# Fitting a helical minibinder to a charged site on phosphoglycerate mutase

The site on this phosphoglycerate mutase from Halieaceae is built largely from loops, with arginines and histidines close to acidic residues and little hydrophobic surface. Polar groups give up water when they are buried, so a binder has to offer them suitable partners in return.

Target sequence: MKTLHLLRHAKSSQDESGLEDRERGLTARGEQDAPRMGAALADELEPMVIVVSAARRAQLTLEGLCAGWPGLGDLEHRTEGALYTFDGDNLQDWLRTQAGAGDSLFLIGHNPAFTDLINQLVGEKAIDNLPTAGYARLQLDIDDWPKLWPGCGTLERVIRPKEL

Starting binder, 84 residues: MSIREKFLEELKNLLDEIEKMNAELAKKGDYRAIDEERLERYKKEYAELRGMDPEEFKDAYEELGDDLFEKLMYLKQRIEKLNQ

All structures and binding outcomes here are computed predictions, not measurements. Each mutant is compared with the baseline, the best design up to that point.

## Helix 2 and the far half of helix 3

R38V changes a helix 2 arginine that forms a salt bridge with target Asp116. The modelled interface deteriorates sharply, leaving no reliable pose. Valine has neither the charge nor the reach for that bridge, which probably helps anchor the binder.

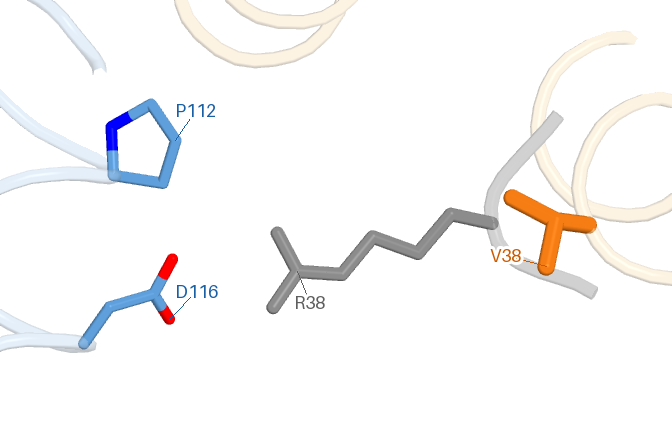
R38V beside target Pro112 and Asp116, with the old side chain gray, the new one orange and target residues blue. Here and below, any dashes link polar atoms that lie close in one sampled model; a bond that most other predictions lack is treated as absent in the text.

In Y74A+R78K, the original tyrosine lies against target Phe86, Asp87 and Pro112, and the arginine pairs with Asp87 and Asp89. This mutant ranks far lower and cannot be placed with confidence. Lysine keeps the charge, so the missing ring is the likelier cause, though the two are not separated.

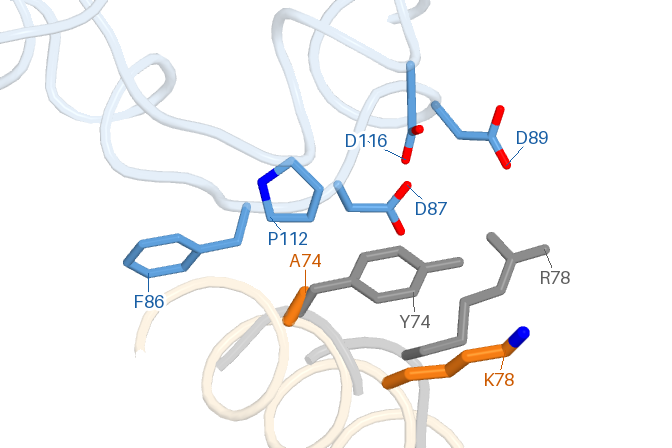
Y74A+R78K with target Phe86, Asp87, Asp89 and Pro112.

F7M+E70R+K81L alters Phe7, which rests on target Gln14, and Lys81, which hydrogen-bonds to Asn90. It also replaces Glu70, partner to target Arg8, Arg57, His9, His110 and Phe86. The ranking falls steeply, and no dependable pose emerges. Putting arginine in an already basic pocket is the most plausible culprit.

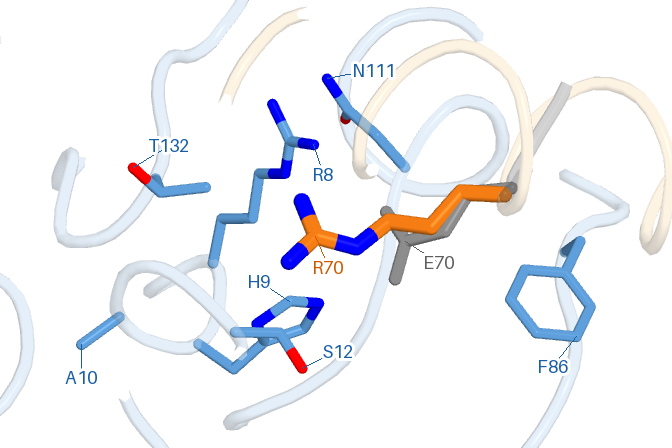
E70R overlaid on the baseline pose, near target Arg8, His9 and Phe86.

K71F+M73L replaces a lysine that grazes target Pro112 and a methionine lying against Phe86. The modelled interface deteriorates badly, and its geometry becomes uncertain. Either the bulky ring or the branched leucine may fit poorly here.

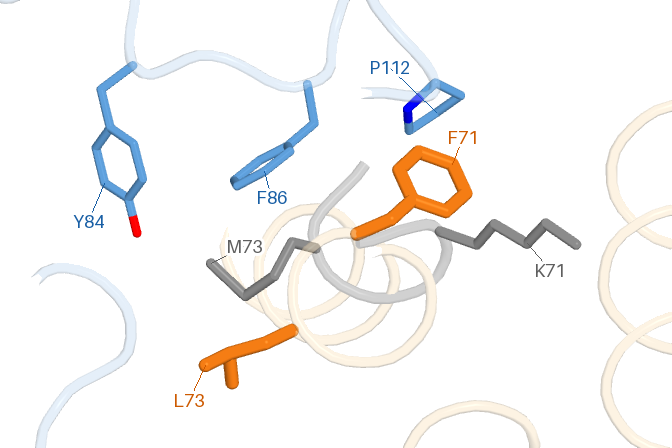
K71F+M73L beside target Tyr84, Phe86 and Pro112.

## The Lys11 to Asp15 loop

E63H removes a glutamate that packs against target Lys11 and forms a salt bridge with it. The mutant ranks far higher and becomes the baseline. His63 makes a backbone hydrogen bond with Lys11, and binder Asp66 now engages Ser12 and Thr132, while Ile3, Phe7 and Glu62 lose their contacts with Gln14 and Asp15. Giving up the bridge may let helix 3 settle more favorably.

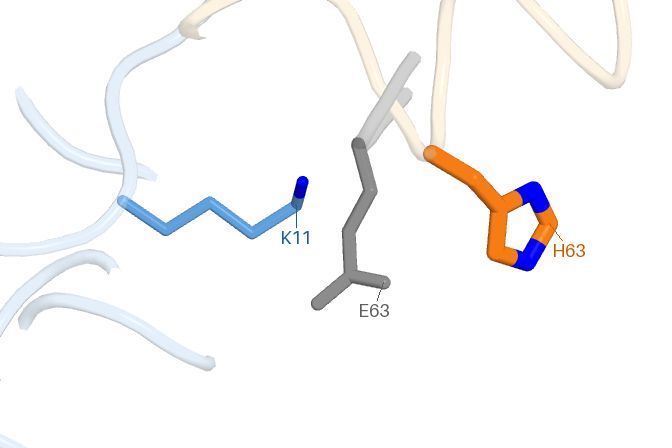
E63H next to target Lys11.

E10R+H63Q changes that histidine along with Glu10, which has no steady partner on the target. Here the modelled interface deteriorates greatly. Neither new side chain finds a lasting contact, and the bridge from binder Arg38 to Asp116 disappears. That distant loss suggests a shifted pose, for which neither mutation can be blamed alone.

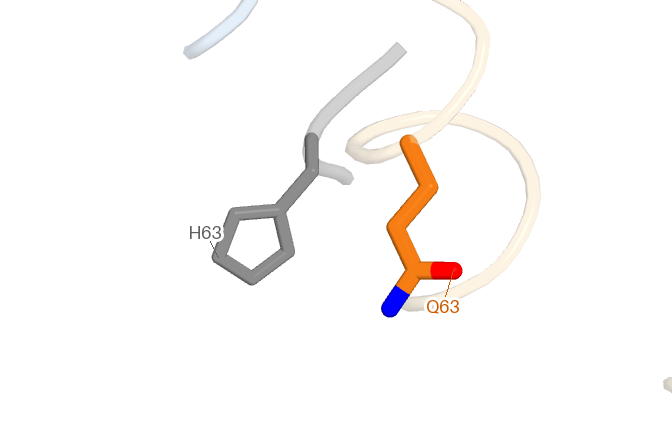
H63Q with the previous binder overlaid on the new pose and no target residue near enough to draw.

F7R+E10R+F69R introduces arginine at two helix 1 positions that currently lack steady contacts, and at Phe69, which leans on target Arg24. The modelled interface improves, and all three are carried forward. Arg7 and Arg10 form salt bridges with target Asp15, while Arg69 hydrogen-bonds to Gln14 and still packs against Arg24 despite their like charges. Binder Glu37 and Arg41 also reach Lys125 and Asn129, although His63 loses its bond to Lys11. Charge matching at Asp15 probably contributes, but the credit is shared.

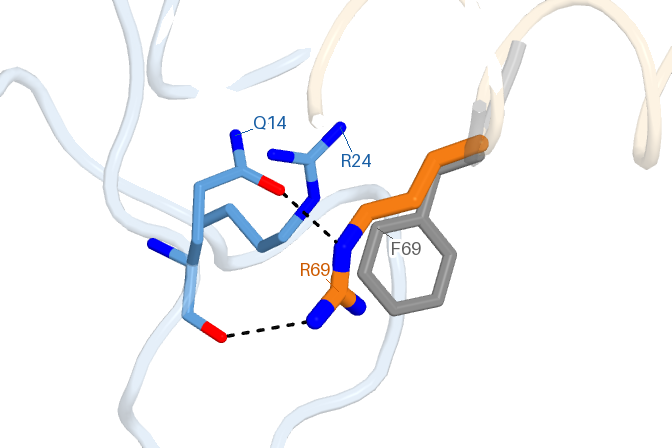
F69R with target Gln14 and Arg24.

## The basic pocket and its rim

E37Y+R38N+M73K replaces the binder's partners for target Lys125 and Asp116, plus the methionine touching Asp21 and Phe86. It ranks much lower, with no trustworthy pose. The mutations remove salt bridges and put a charge beside an aromatic ring, and either could be costly.

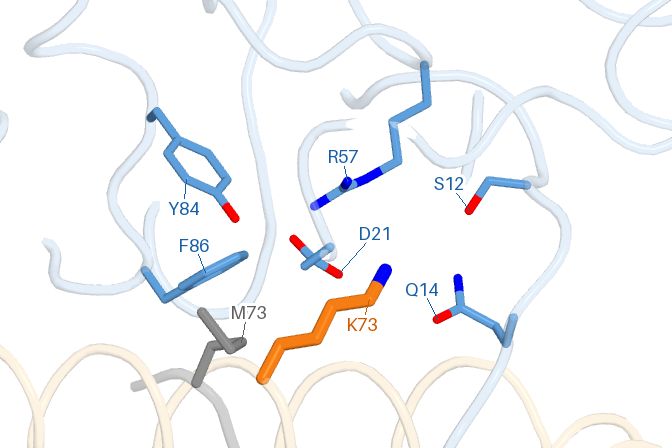
M73K among target Asp21, Arg57, Tyr84 and Phe86.

R10E+E70L changes an arginine paired with target Asp15 and the pocket glutamate, which now also bonds to the Asn111 backbone. The modelled interface deteriorates severely, and the binder's position is unresolved. Glu10 was tolerated earlier, so suspicion falls on leucine, which cannot satisfy the pocket's polar groups.

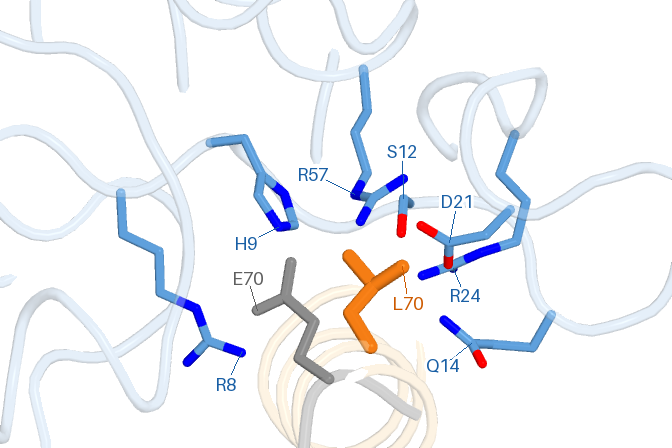
E70L overlaid on the baseline pose, near target Arg8, His9 and Arg57.

In H63Q+K71Q, the outgoing histidine rests on target Pro131 and the lysine only brushes Pro112. The pair ranks higher and becomes the baseline. Gln63 keeps the Pro131 contact and hydrogen-bonds to the side chain and backbone of Thr132, while Gln71 packs against Pro112. Binder Arg69 gains Ser12 and Asp21 as partners, and Arg41 moves from Asn129 to the Asp128 backbone. H63Q and E10R ranked lower together earlier, yet both are now in the baseline, so their value apparently depends on the other residues present.

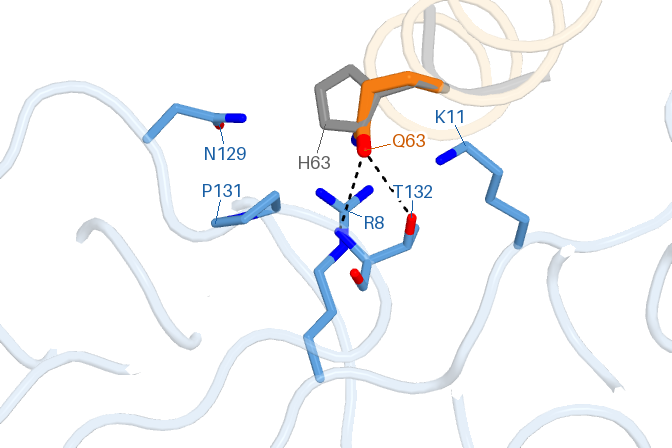
H63Q with target Lys11, Pro131 and Thr132.

E62N+E70Q+Y74W makes conservative swaps at Glu62, which touches target Lys11 and Thr27, at the pocket glutamate, and at the tyrosine over Phe86. The ranking drops a long way. Trp74 keeps the tyrosine's contacts, and Asn62 trades a hydrogen bond to Thr27 for one to the Gln14 backbone. Gln70 still bonds to His9 and Asn111 but loses Arg8, Arg57 and His110, which suggests that the pocket needs the charge itself.

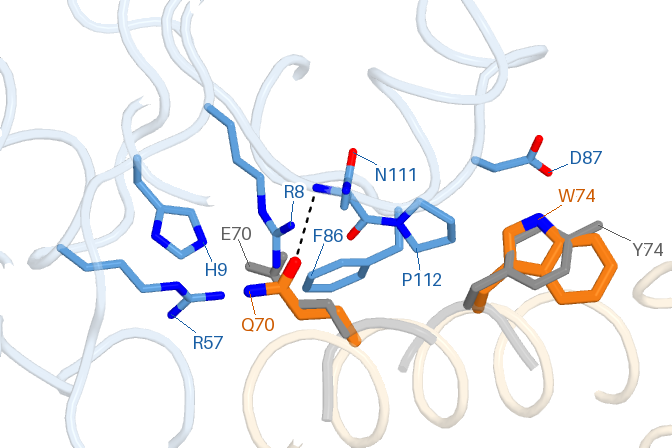
E70Q+Y74W with target Arg8, His9, Arg57, Phe86 and Pro112.

R69Q replaces the arginine that bonds to target Ser12 and Gln14, pairs with Asp21 and lies against Arg24. The modelled interface deteriorates markedly. Gln69 only skims Gln14 and Arg24, and binder Arg10 and Arg41 lose Asp15 and Asp128. Arginine's reach and charge seem to outweigh repulsion from nearby Arg24 and Arg57.

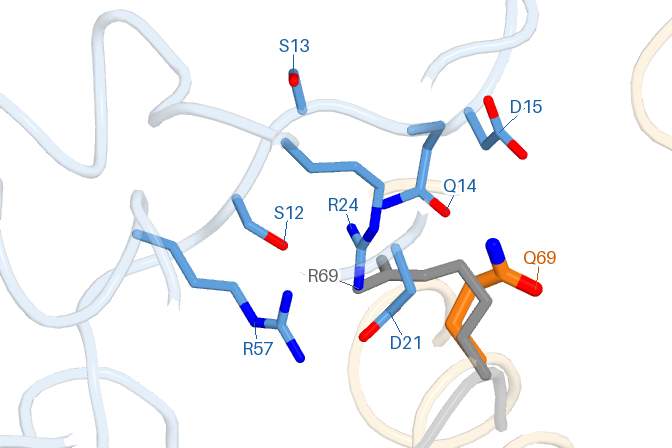
R69Q among target Ser12, Gln14, Asp21, Arg24 and Arg57.

Q63F+E70L puts hydrophobic residues in place of the glutamine at target Pro131 and Thr132 and the glutamate between Arg8 and Arg57. This mutant ranks far lower, without a credible pose. Neither new side chain can hydrogen-bond, and the outcome resembles the earlier one with Leu70, so it says little about Phe63 alone.

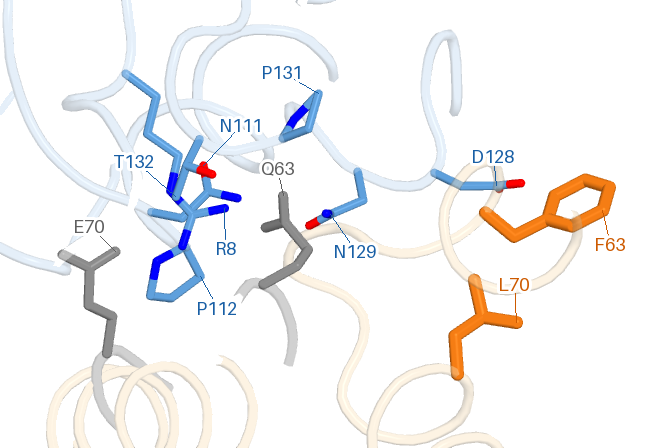
Q63F+E70L overlaid on the baseline pose, near target Arg8, Asn111, Pro131 and Thr132.

## The edges of the site

R32L changes a binder loop arginine that forms a salt bridge with target Asp89. The ranking is essentially unchanged, and the baseline keeps Arg32. Leu32 makes no steady contact, so the bridge appears dispensable, perhaps because water competes well for it.

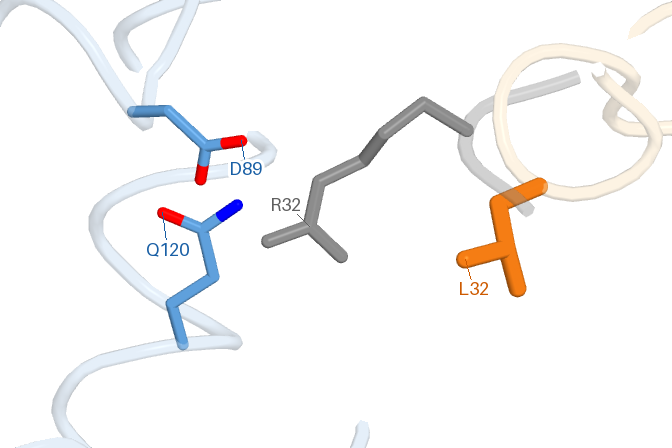
R32L near target Asp89 and Gln120.

Y31L+R41K+Q77E alters a loop tyrosine with no steady contact, the arginine bonded to the target's Asp128 backbone, and a glutamine bonded to Thr85 and the Phe86 backbone. The modelled interface deteriorates substantially. Leu31 and Lys41 find no lasting partner, and binder Glu62 slips off Lys11, although Glu77 keeps its bonds and adds the Asp87 backbone. The lost Arg41 bond or a new acid near Asp87 could be responsible.

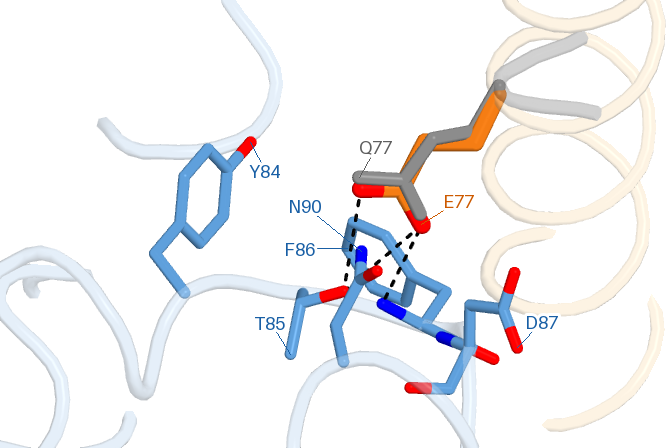
Q77E with target Thr85, Phe86, Asp87 and Asn90.

E62V replaces the glutamate that packs against target Lys11 and Thr27 and hydrogen-bonds to the latter. The mutant ranks much lower. Val62 makes no steady contact, and binder Arg41, Asp66 and Arg69 each lose an interaction. The longer polar side chain probably helps hold helix 3 in position.

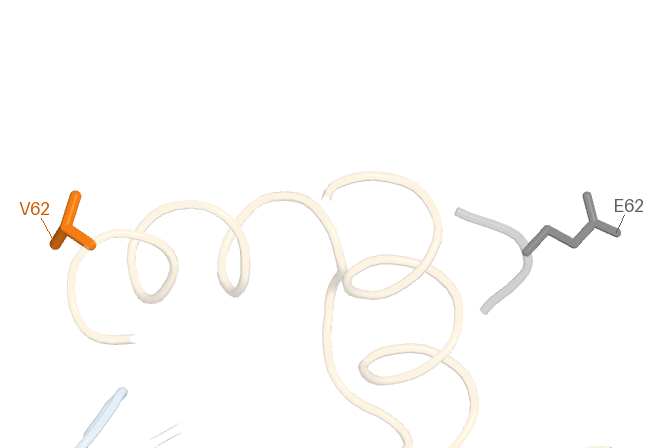
E62V with the previous binder overlaid on the new pose and no target residue near enough to draw.

## What the target asks of a binder

The best design carries F7R+E10R+E63Q+F69R+K71Q. It ranks far higher than the start, and its interface is predicted with confidence.

Final sequence: MSIREKRLERLKNLLDEIEKMNAELAKKGDYRAIDEERLERYKKEYAELRGMDPEEFKDAYEQLGDDLREQLMYLKQRIEKLNQ

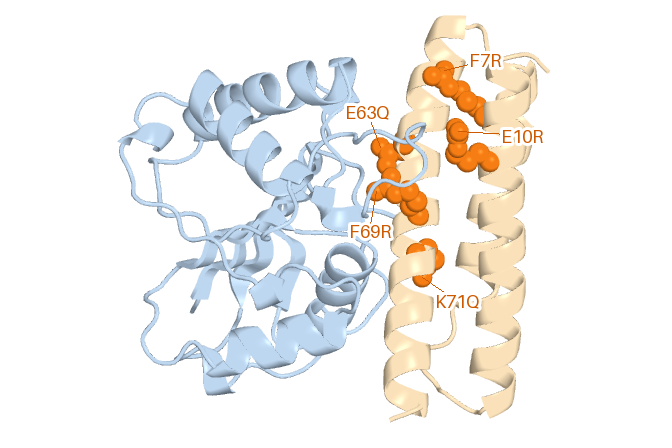
The final complex, with the target pale blue, the binder pale orange and side chains that differ from the start as orange spheres.

The predictions favor an interface carried by binder helix 3, with Glu70 in the pocket formed by target Arg8, His9, Arg57 and His110. Every mutant that replaces it ranks far lower, though each has other mutations too. Single mutations support Arg38 opposite Asp116, Glu62 at Lys11 and Thr27, Arg69 at Ser12, Gln14 and Asp21, and a neutral polar residue at 63 in place of glutamate.

Combined mutations give weaker support to binder Met73 and Tyr74 against Phe86, Gln71 against Pro112, and Arg7 and Arg10 facing Asp15. The predictions disfavor neutralizing or reversing the charge at 70 and placing short, uncharged side chains at 38, 62 or 69. Salt bridges are best judged individually: in these models the one from Arg38 appears essential, the one from Arg32 is optional, and the design improves when Glu63 is replaced.